# Tuning a minibinder against a pyridoxamine 5'-phosphate oxidase domain protein

The target is a pyridoxamine 5'-phosphate oxidase putative domain-containing protein from Alphaproteobacteria.

Target sequence: MALDDEKALSLVTAKRDALLQQAKTLQISTSSDSGDNIEWGVAPYIRRNNVFYIYVSELGGHVRFMLDKRPVLFSIIEDEKAATNIWARVRLKFTAEVSEIKRGGAEFNMLCDEIASHHGPVMTVIREFSDFHLFAINPNKGVIVTGFGSAFNVTGNDFRLESRLSSNG

Starting binder sequence: SSSSSEKEKKRKRKQLKRLMKRLIKVFKKFIESGGGDDPAKVEEFIDILLAILASALDGSVTVTDEELKEFLKKLKKLA

All structures and binding effects here are computed predictions, not measurements.

## Helix contacts around target Leu59, Phe129 and Val122

Step 1. Binder Leu16, in the first helix, rests against target Leu59. What happens on mutating Leu16 to Met?

Prediction: The mutation is predicted to be harmless. Met keeps the Leu59 contact, probably because it is similarly sized and nonpolar, while binder Ser60 loses a hydrogen bond to the backbone of target Gly61. Only improvements are carried forward, so the starting sequence remains the working design.

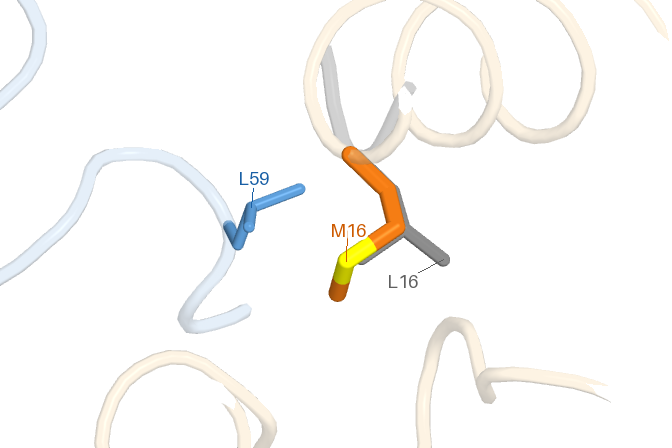
Binder Leu16 to Met beside target Leu59, with the old side chain gray, the new one orange and the target blue. In every panel, a dashed line is a polar contact in that particular model; the description keeps to bonds found in a majority of the models.

Step 2. Further along that helix, binder Leu23 touches target Phe129. How does Leu23 to Tyr fare?

Prediction: Predicted affinity falls sharply, and the binder can no longer be placed reliably on the target. A larger ring with a polar hydroxyl may fit poorly into this nonpolar contact. Leu23 stays.

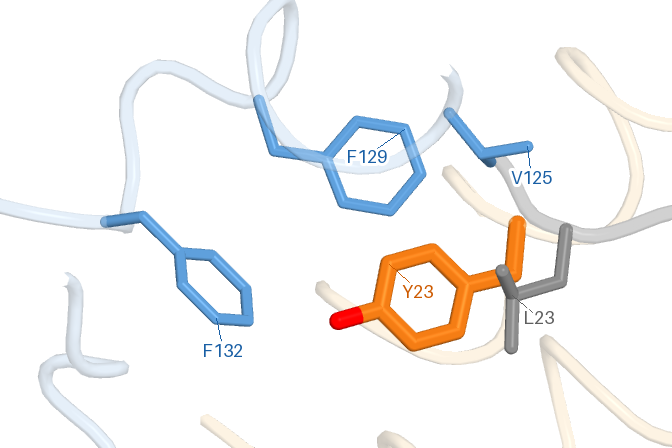
Binder Leu23 to Tyr, with target Val125, Phe129 and Phe132.

Step 3. Binder Ile52, in the second helix, sits against Val122, Val125 and Ile126 on a target helix. What does Ile52 to Tyr do?

Prediction: It is predicted to be harmful, and the binding arrangement becomes uncertain. These branched hydrocarbon side chains probably mesh better with Ile than with a long, flat Tyr. The working design keeps Ile52.

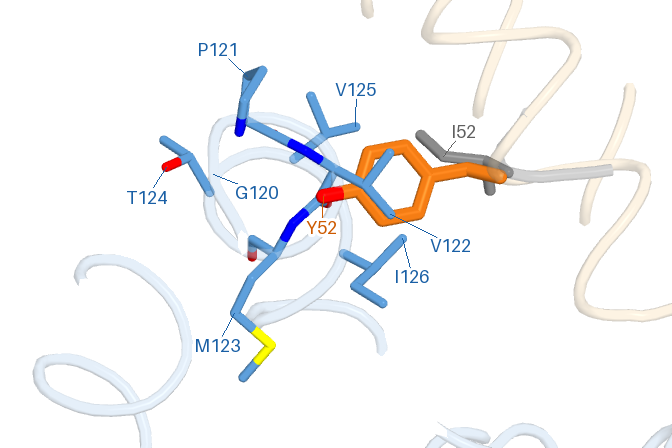
Binder Ile52 to Tyr, overlaid on the earlier design's pose, with target residues Gly120 through Ile126.

Step 4. Binder Gln15 hydrogen bonds to target Glu58 and touches Leu59, while binder Arg22 lies against target Phe129 and forms a salt bridge with Asp131. What if these first-helix residues change, Gln15 to Ile and Arg22 to Asn, along with Ile52 to Met at the target helix?

Prediction: Predicted affinity falls steeply, with no dependable model of the complex, and all three mutations are dropped. Ile cannot make Gln's side-chain hydrogen bond, Asn lacks Arg's charge and reach, and Met reshapes a nonpolar contact. Any of these could contribute.

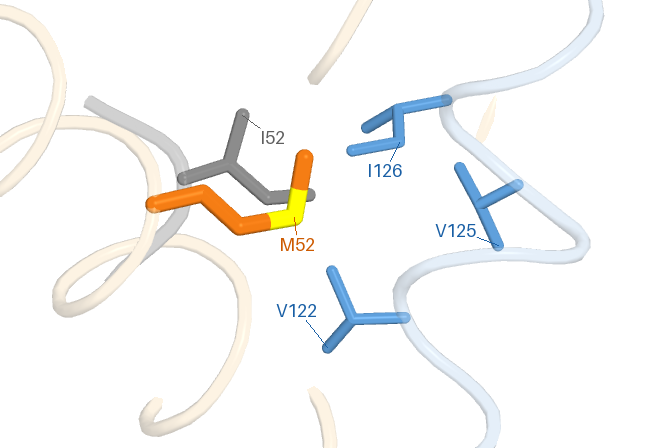
Binder Ile52 to Met, with target Val122, Val125 and Ile126.

Step 5. Binder Lys12, in the first helix, touches target Leu59 and hydrogen bonds to the backbone of Glu58. Binder Asp58, in the loop after the second helix, hydrogen bonds to target His62. What follows from Lys12 to Glu with Asp58 to Val?

Prediction: The pair is predicted to be harmful, leaves the binder's placement unclear and is set aside. A charged Glu side chain cannot donate a hydrogen bond as Lys does, and Val has no polar side-chain atoms, so either may remove a useful link.

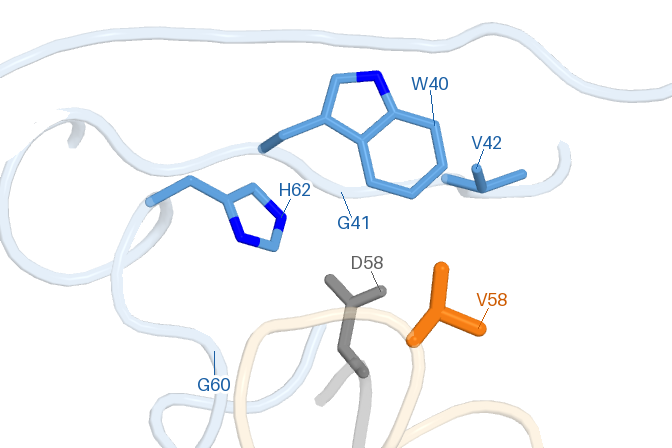
Binder Asp58 to Val, with target Trp40, Gly41, Val42, Gly60 and His62.

Step 6. Binder Leu16 contacts target Leu59, and binder Ala56, in the second helix, just grazes target Ser57, Leu59, Gly60 and Phe132. What is the effect of Leu16 to Val plus Ala56 to Gly?

Prediction: Predicted affinity falls, and no trustworthy pose emerges. Both mutations shorten side chains near target Leu59, and both bring in residues less suited to a helix, so packing or helix stability may suffer. Neither is kept.

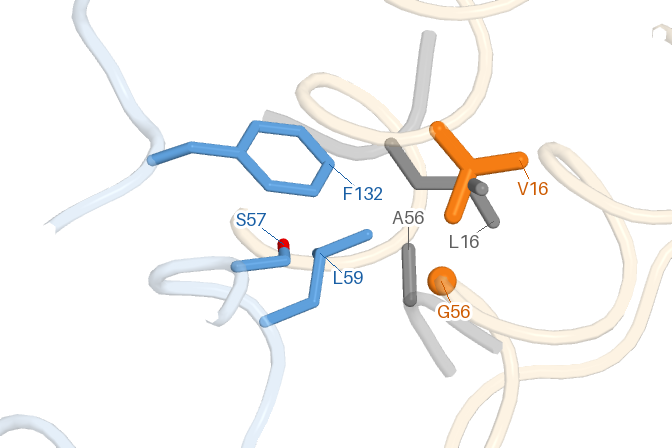
Binder Ala56 to Gly and Leu16 to Val, with target Ser57, Leu59 and Phe132.

## Around target Asp131, Pro121 and Arg64

Step 7. Binder Arg22 meets both the ring of target Phe129 and the charge of target Asp131. How does Arg22 to Lys compare?

Prediction: Predicted affinity is about level, so Arg22 stays. Lys preserves both contacts, which suggests that a long, flexible chain with a positive tip is what matters. In the binder's loop, Asp58 now touches target Gly60, approaches the like-charged target Glu39 and replaces Ser60 as the hydrogen bond partner of the target Gly61 backbone.

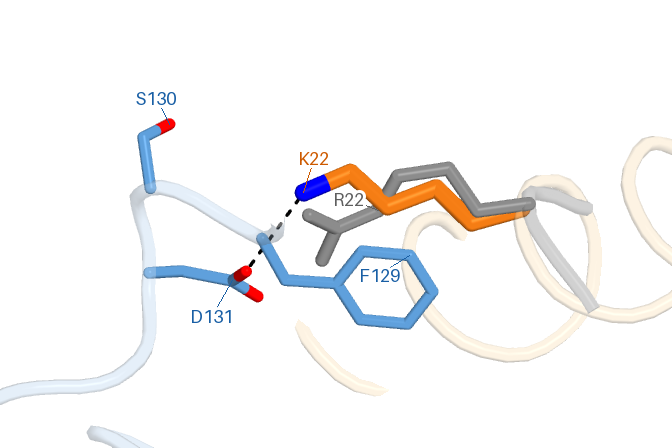
Binder Arg22 to Lys, with target Phe129, Ser130 and Asp131.

Step 8. Binder Arg13, in the first helix, has no consistent target contact, while binder Ile48, in the second, leans on target Pro121 and Val122. What about Arg13 to Lys with Ile48 to Ala?

Prediction: Together they are predicted to be harmful, and the pose is uncertain. Removing most of Ile48's nonpolar surface is the likelier cause, though this step does not separate the two. The working design is unchanged.

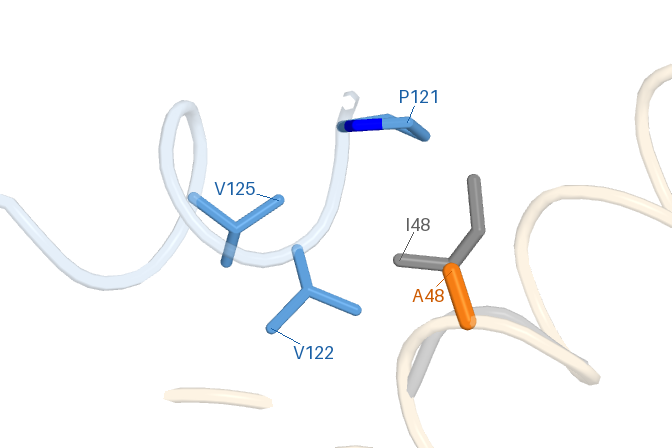
Binder Ile48 to Ala, overlaid on the earlier design's pose, with target Pro121, Val122 and Val125.

Step 9. Binder Arg11, in the first helix, lies near target Arg64, another positive residue. What comes of Arg11 to Thr?

Prediction: The mutation is predicted to be harmless, but brings no clear gain and is not adopted. Thr makes no lasting target contact, and binder Ser60 loses its bond to the target Gly61 backbone. Any repulsion between the arginines may have been weak to begin with.

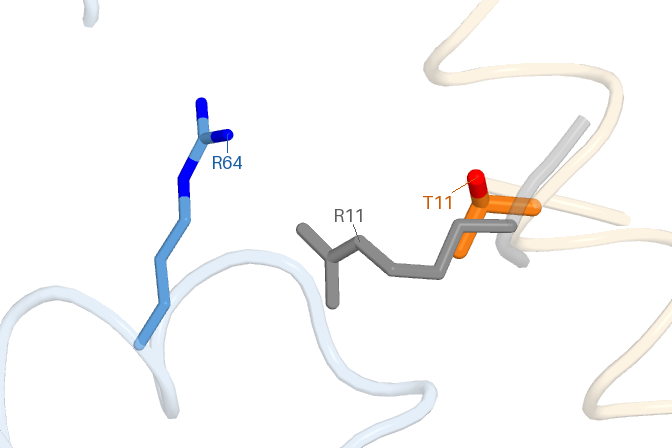
Binder Arg11 to Thr, with target Arg64.

## The end of the binder's second helix

Step 10. Binder Leu57 closes the second helix and has no stable contact with the target. What does Leu57 to Pro do?

Prediction: Predicted affinity rises, and Pro57 joins the working design. The proline touches target Leu59, binder Ala56 settles against target Phe132, and binder Asp58 hydrogen bonds to the backbone of target Val42. Binder Ser60 gives up its bond to target Gly61. Proline restricts the backbone, which often disrupts the middle of a helix, but at this end it may steer its neighbors toward the target.

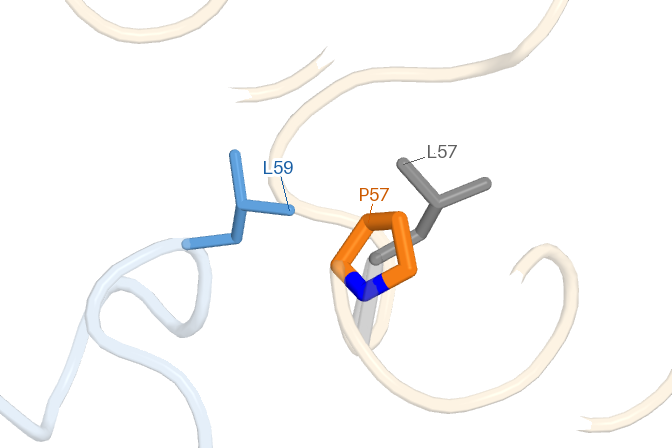
Binder Leu57 to Pro, with target Leu59.

Step 11. Binder Ala56 now rests on target Phe132. How does Ala56 to Gly fare by itself?

Prediction: It is predicted to be very harmful, so Ala56 stays. Gly only brushes target Leu59 and Gly60, and the Phe132 contact is gone. Binder Asp58 and Ser60 lose their bonds to the backbones of target Val42 and Leu59, respectively, and Asp58 nears the negative target Glu39. Ala's methyl group probably both fills space and steadies the backbone leading into the loop. Its loss may also have contributed in step 6.

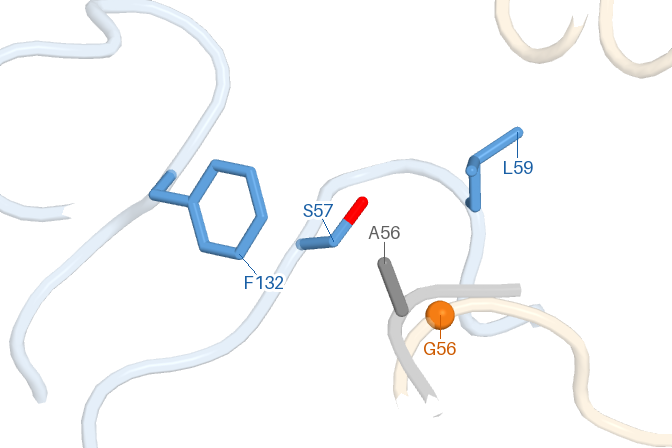
Binder Ala56 to Gly, with target Ser57, Leu59 and Phe132.

Step 12. Neither binder Lys29, in the first helix, nor binder Ser55, in the second, touches the target consistently. What happens with Lys29 to Arg and Ser55 to Tyr?

Prediction: The pair is predicted to be helpful, and both are carried forward. The new Tyr lies against target Ala43, Pro44 and Ile126 and hydrogen bonds to the backbone of the target's own Tyr55. Binder Ala56 gains a backbone-to-backbone hydrogen bond with target Gly60, while binder Pro57 eases away from target Leu59. Since Arg29 still makes no regular contact, the likelier source of the gain is the ring reaching surface that Ser could not.

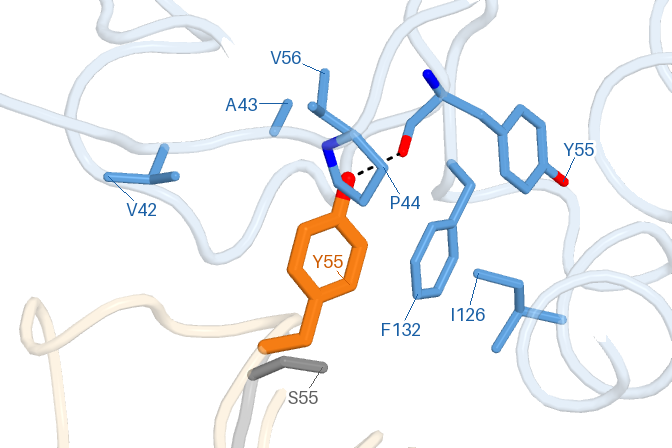
Binder Ser55 to Tyr, with target residues including Ala43, Pro44, Tyr55 and Ile126.

Step 13. Binder Ile48 contacts target Pro121 and Val122, and binder Pro57 now only skims target Leu59 and Gly60. What is the effect of Ile48 to Val with Pro57 to Asp?

Prediction: Predicted affinity falls, and the pair is discarded. Val keeps Ile's partners, but Asp57 has no consistent contact. Binder Ala56 loses its links to target Gly60 and Phe132, and binder Asp58 its bond to target Val42. New contacts, from binder Tyr55 to target Phe132 and binder Ser60 to the target Gly61 backbone, do not compensate. This largely reverses the contact changes of step 10, which points to the missing proline without clearing Val48.

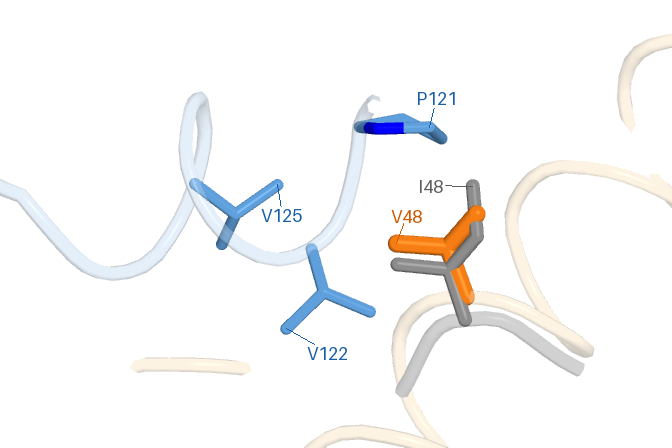
Binder Ile48 to Val, with target Pro121, Val122 and Val125.

## The target's loops and strands

Step 14. Binder Arg22 spans Phe129 and Asp131 in a target loop. What about Arg22 to Tyr?

Prediction: Predicted affinity falls a long way, and the complex cannot be modelled with confidence. Tyr could in principle stack with Phe, but it cannot form the salt bridge. With Lys tolerated in step 7, this suggests a need for positive charge on a flexible chain. Arg22 stays.

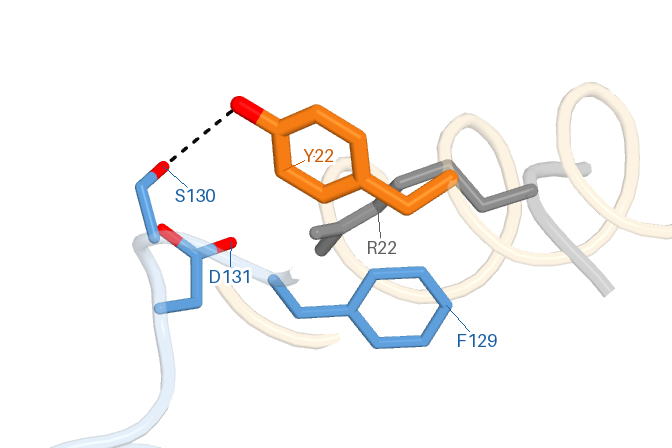
Binder Arg22 to Tyr, with target Phe129, Ser130 and Asp131.

Step 15. Binder Gln15 engages target Glu58 and Leu59, while binder Tyr55 meets target Ala43, Pro44, Ile126 and the backbone of target Tyr55. How do Gln15 to Asn and Tyr55 to Trp fare?

Prediction: They are predicted to be strongly harmful and are not kept. The shorter Asn still touches target Leu59 but loses the Glu58 hydrogen bond. Trp bonds to the backbone of target Val42 and contacts target Pro44, Val56, Ile126 and Phe132. Meanwhile, binder Lys12 and Ala56 lose hydrogen bonds to the backbones of target Leu59 and Gly60, respectively. The bulkier ring may nudge the binder out of position, although Asn15 could share the blame.

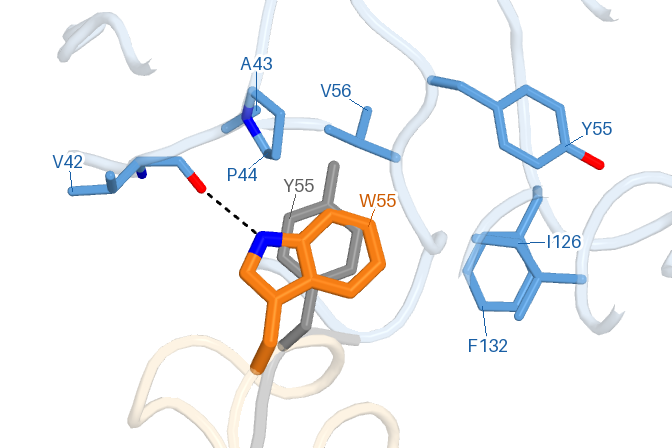
Binder Tyr55 to Trp, with target residues including Val42, Pro44, Val56, Ile126 and Phe132.

Step 16. Binder Leu19, in the first helix, touches target Leu59 and Phe129, and binder Asp58 bonds to the backbone of target Val42. What follows from Leu19 to Met with Asp58 to Tyr?

Prediction: Predicted affinity falls, leaving the working design as it was. Met keeps target Leu59 but trades Phe129 for Phe132. Tyr58 lies along target Trp40, Gly41 and Val42 without the hydrogen bond. Binder Tyr55 also reaches target Phe132, and binder Pro57 regains target Leu59. The added packing may not repay the lost hydrogen bond or Phe129 contact.

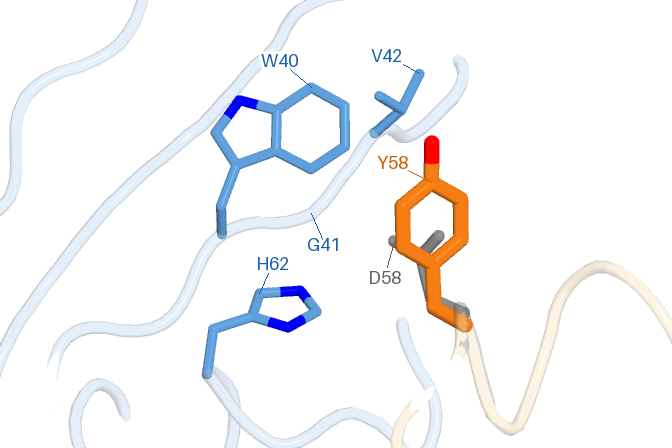
Binder Asp58 to Tyr, with target Trp40, Gly41, Val42 and His62.

Step 17. Binder Tyr55 combines nonpolar contacts to target Ala43, Pro44 and Ile126 with a hydrogen bond to a target strand. What does Tyr55 to Phe, which removes the hydroxyl, do?

Prediction: The mutation is predicted to be harmless. Phe loses the hydrogen bond, keeps the nonpolar partners and adds target Val56, so the ring seems to matter more than the hydroxyl. With no clear gain, the working design keeps Tyr.

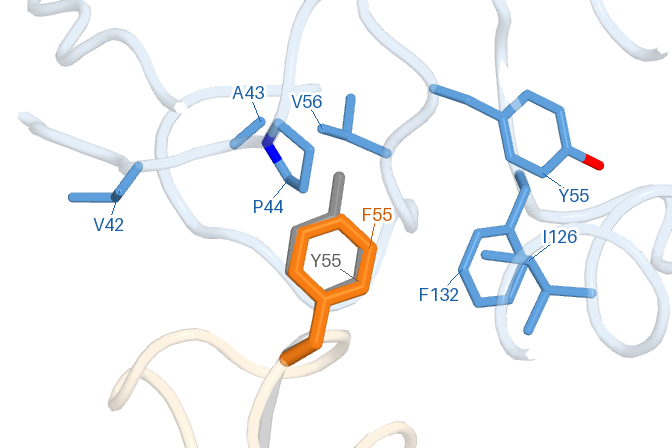
Binder Tyr55 to Phe, with target residues including Ala43, Pro44, Val56 and Ile126.

Step 18. Binder Gln15 hydrogen bonds to target Glu58 and touches Leu59, while Ser3 and Ala79, at opposite ends of the binder, have no regular target contact. What happens with Ser3 to Gly, Gln15 to Met and Ala79 to Leu?

Prediction: Predicted affinity rises, and all three enter the working design. Met lies against target Glu58 and Leu59 without the hydrogen bond, while Gly3 and Leu79 make no consistent contact. A long, unbranched, nonpolar chain may suit this target loop, which would fit the poor results of variants carrying the shorter Ile or Asn. None of these mutations is tested alone, however, so the credit remains uncertain.

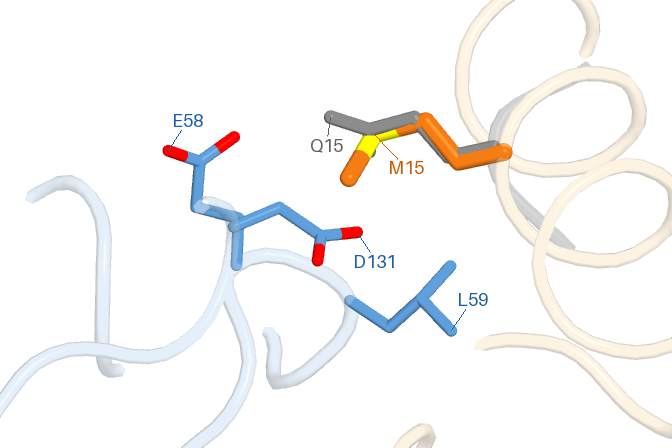
Binder Gln15 to Met, with target Glu58, Leu59 and Asp131.

## The whole interface

The best design overall comes from step 18. It carries Ser3 to Gly, Gln15 to Met, Lys29 to Arg, Ser55 to Tyr, Leu57 to Pro and Ala79 to Leu. Its predicted affinity is far above that of the starting binder, and its interface is modelled with confidence.

Final binder sequence: SSGSSEKEKKRKRKMLKRLMKRLIKVFKRFIESGGGDDPAKVEEFIDILLAILAYAPDGSVTVTDEELKEFLKKLKKLL

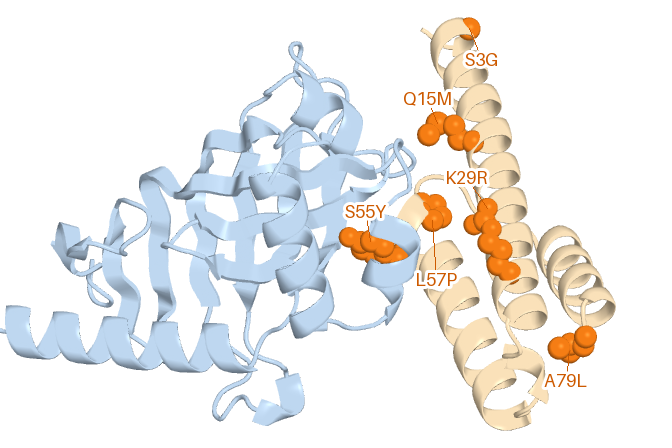
The final complex, with the target pale blue, the binder pale orange and the side chains that differ from the start as orange spheres.

On the binder's first helix, the predictions favor aliphatic side chains around two target loop residues. Binder Met15 and Leu16 (or Met16) cover target Leu59, with binder Lys12 bonding to its backbone. Binder Leu19, Leu23 and Val26 gather around target Phe129. Position 22 does best with Arg or Lys, which touch that ring and pair with target Asp131.

On the binder's second helix, they favor Ile48 and Ile52 against the nonpolar target helix, Tyr or Phe at 55 beside target Ala43, Pro44 and Ile126, and Ala56 against target Phe132. Binder Pro57 appears to set up the following loop, where Asp58 and Ser60 hydrogen bond to the target backbone.

The clearest things to avoid in the binder are Tyr at 22, 23 or 52 and Gly at 56. Evidence from combined mutations is weaker, but it cautions against reversing the charge at 12, shrinking 48, placing Trp at 55, or replacing Asp58 with Val or Tyr.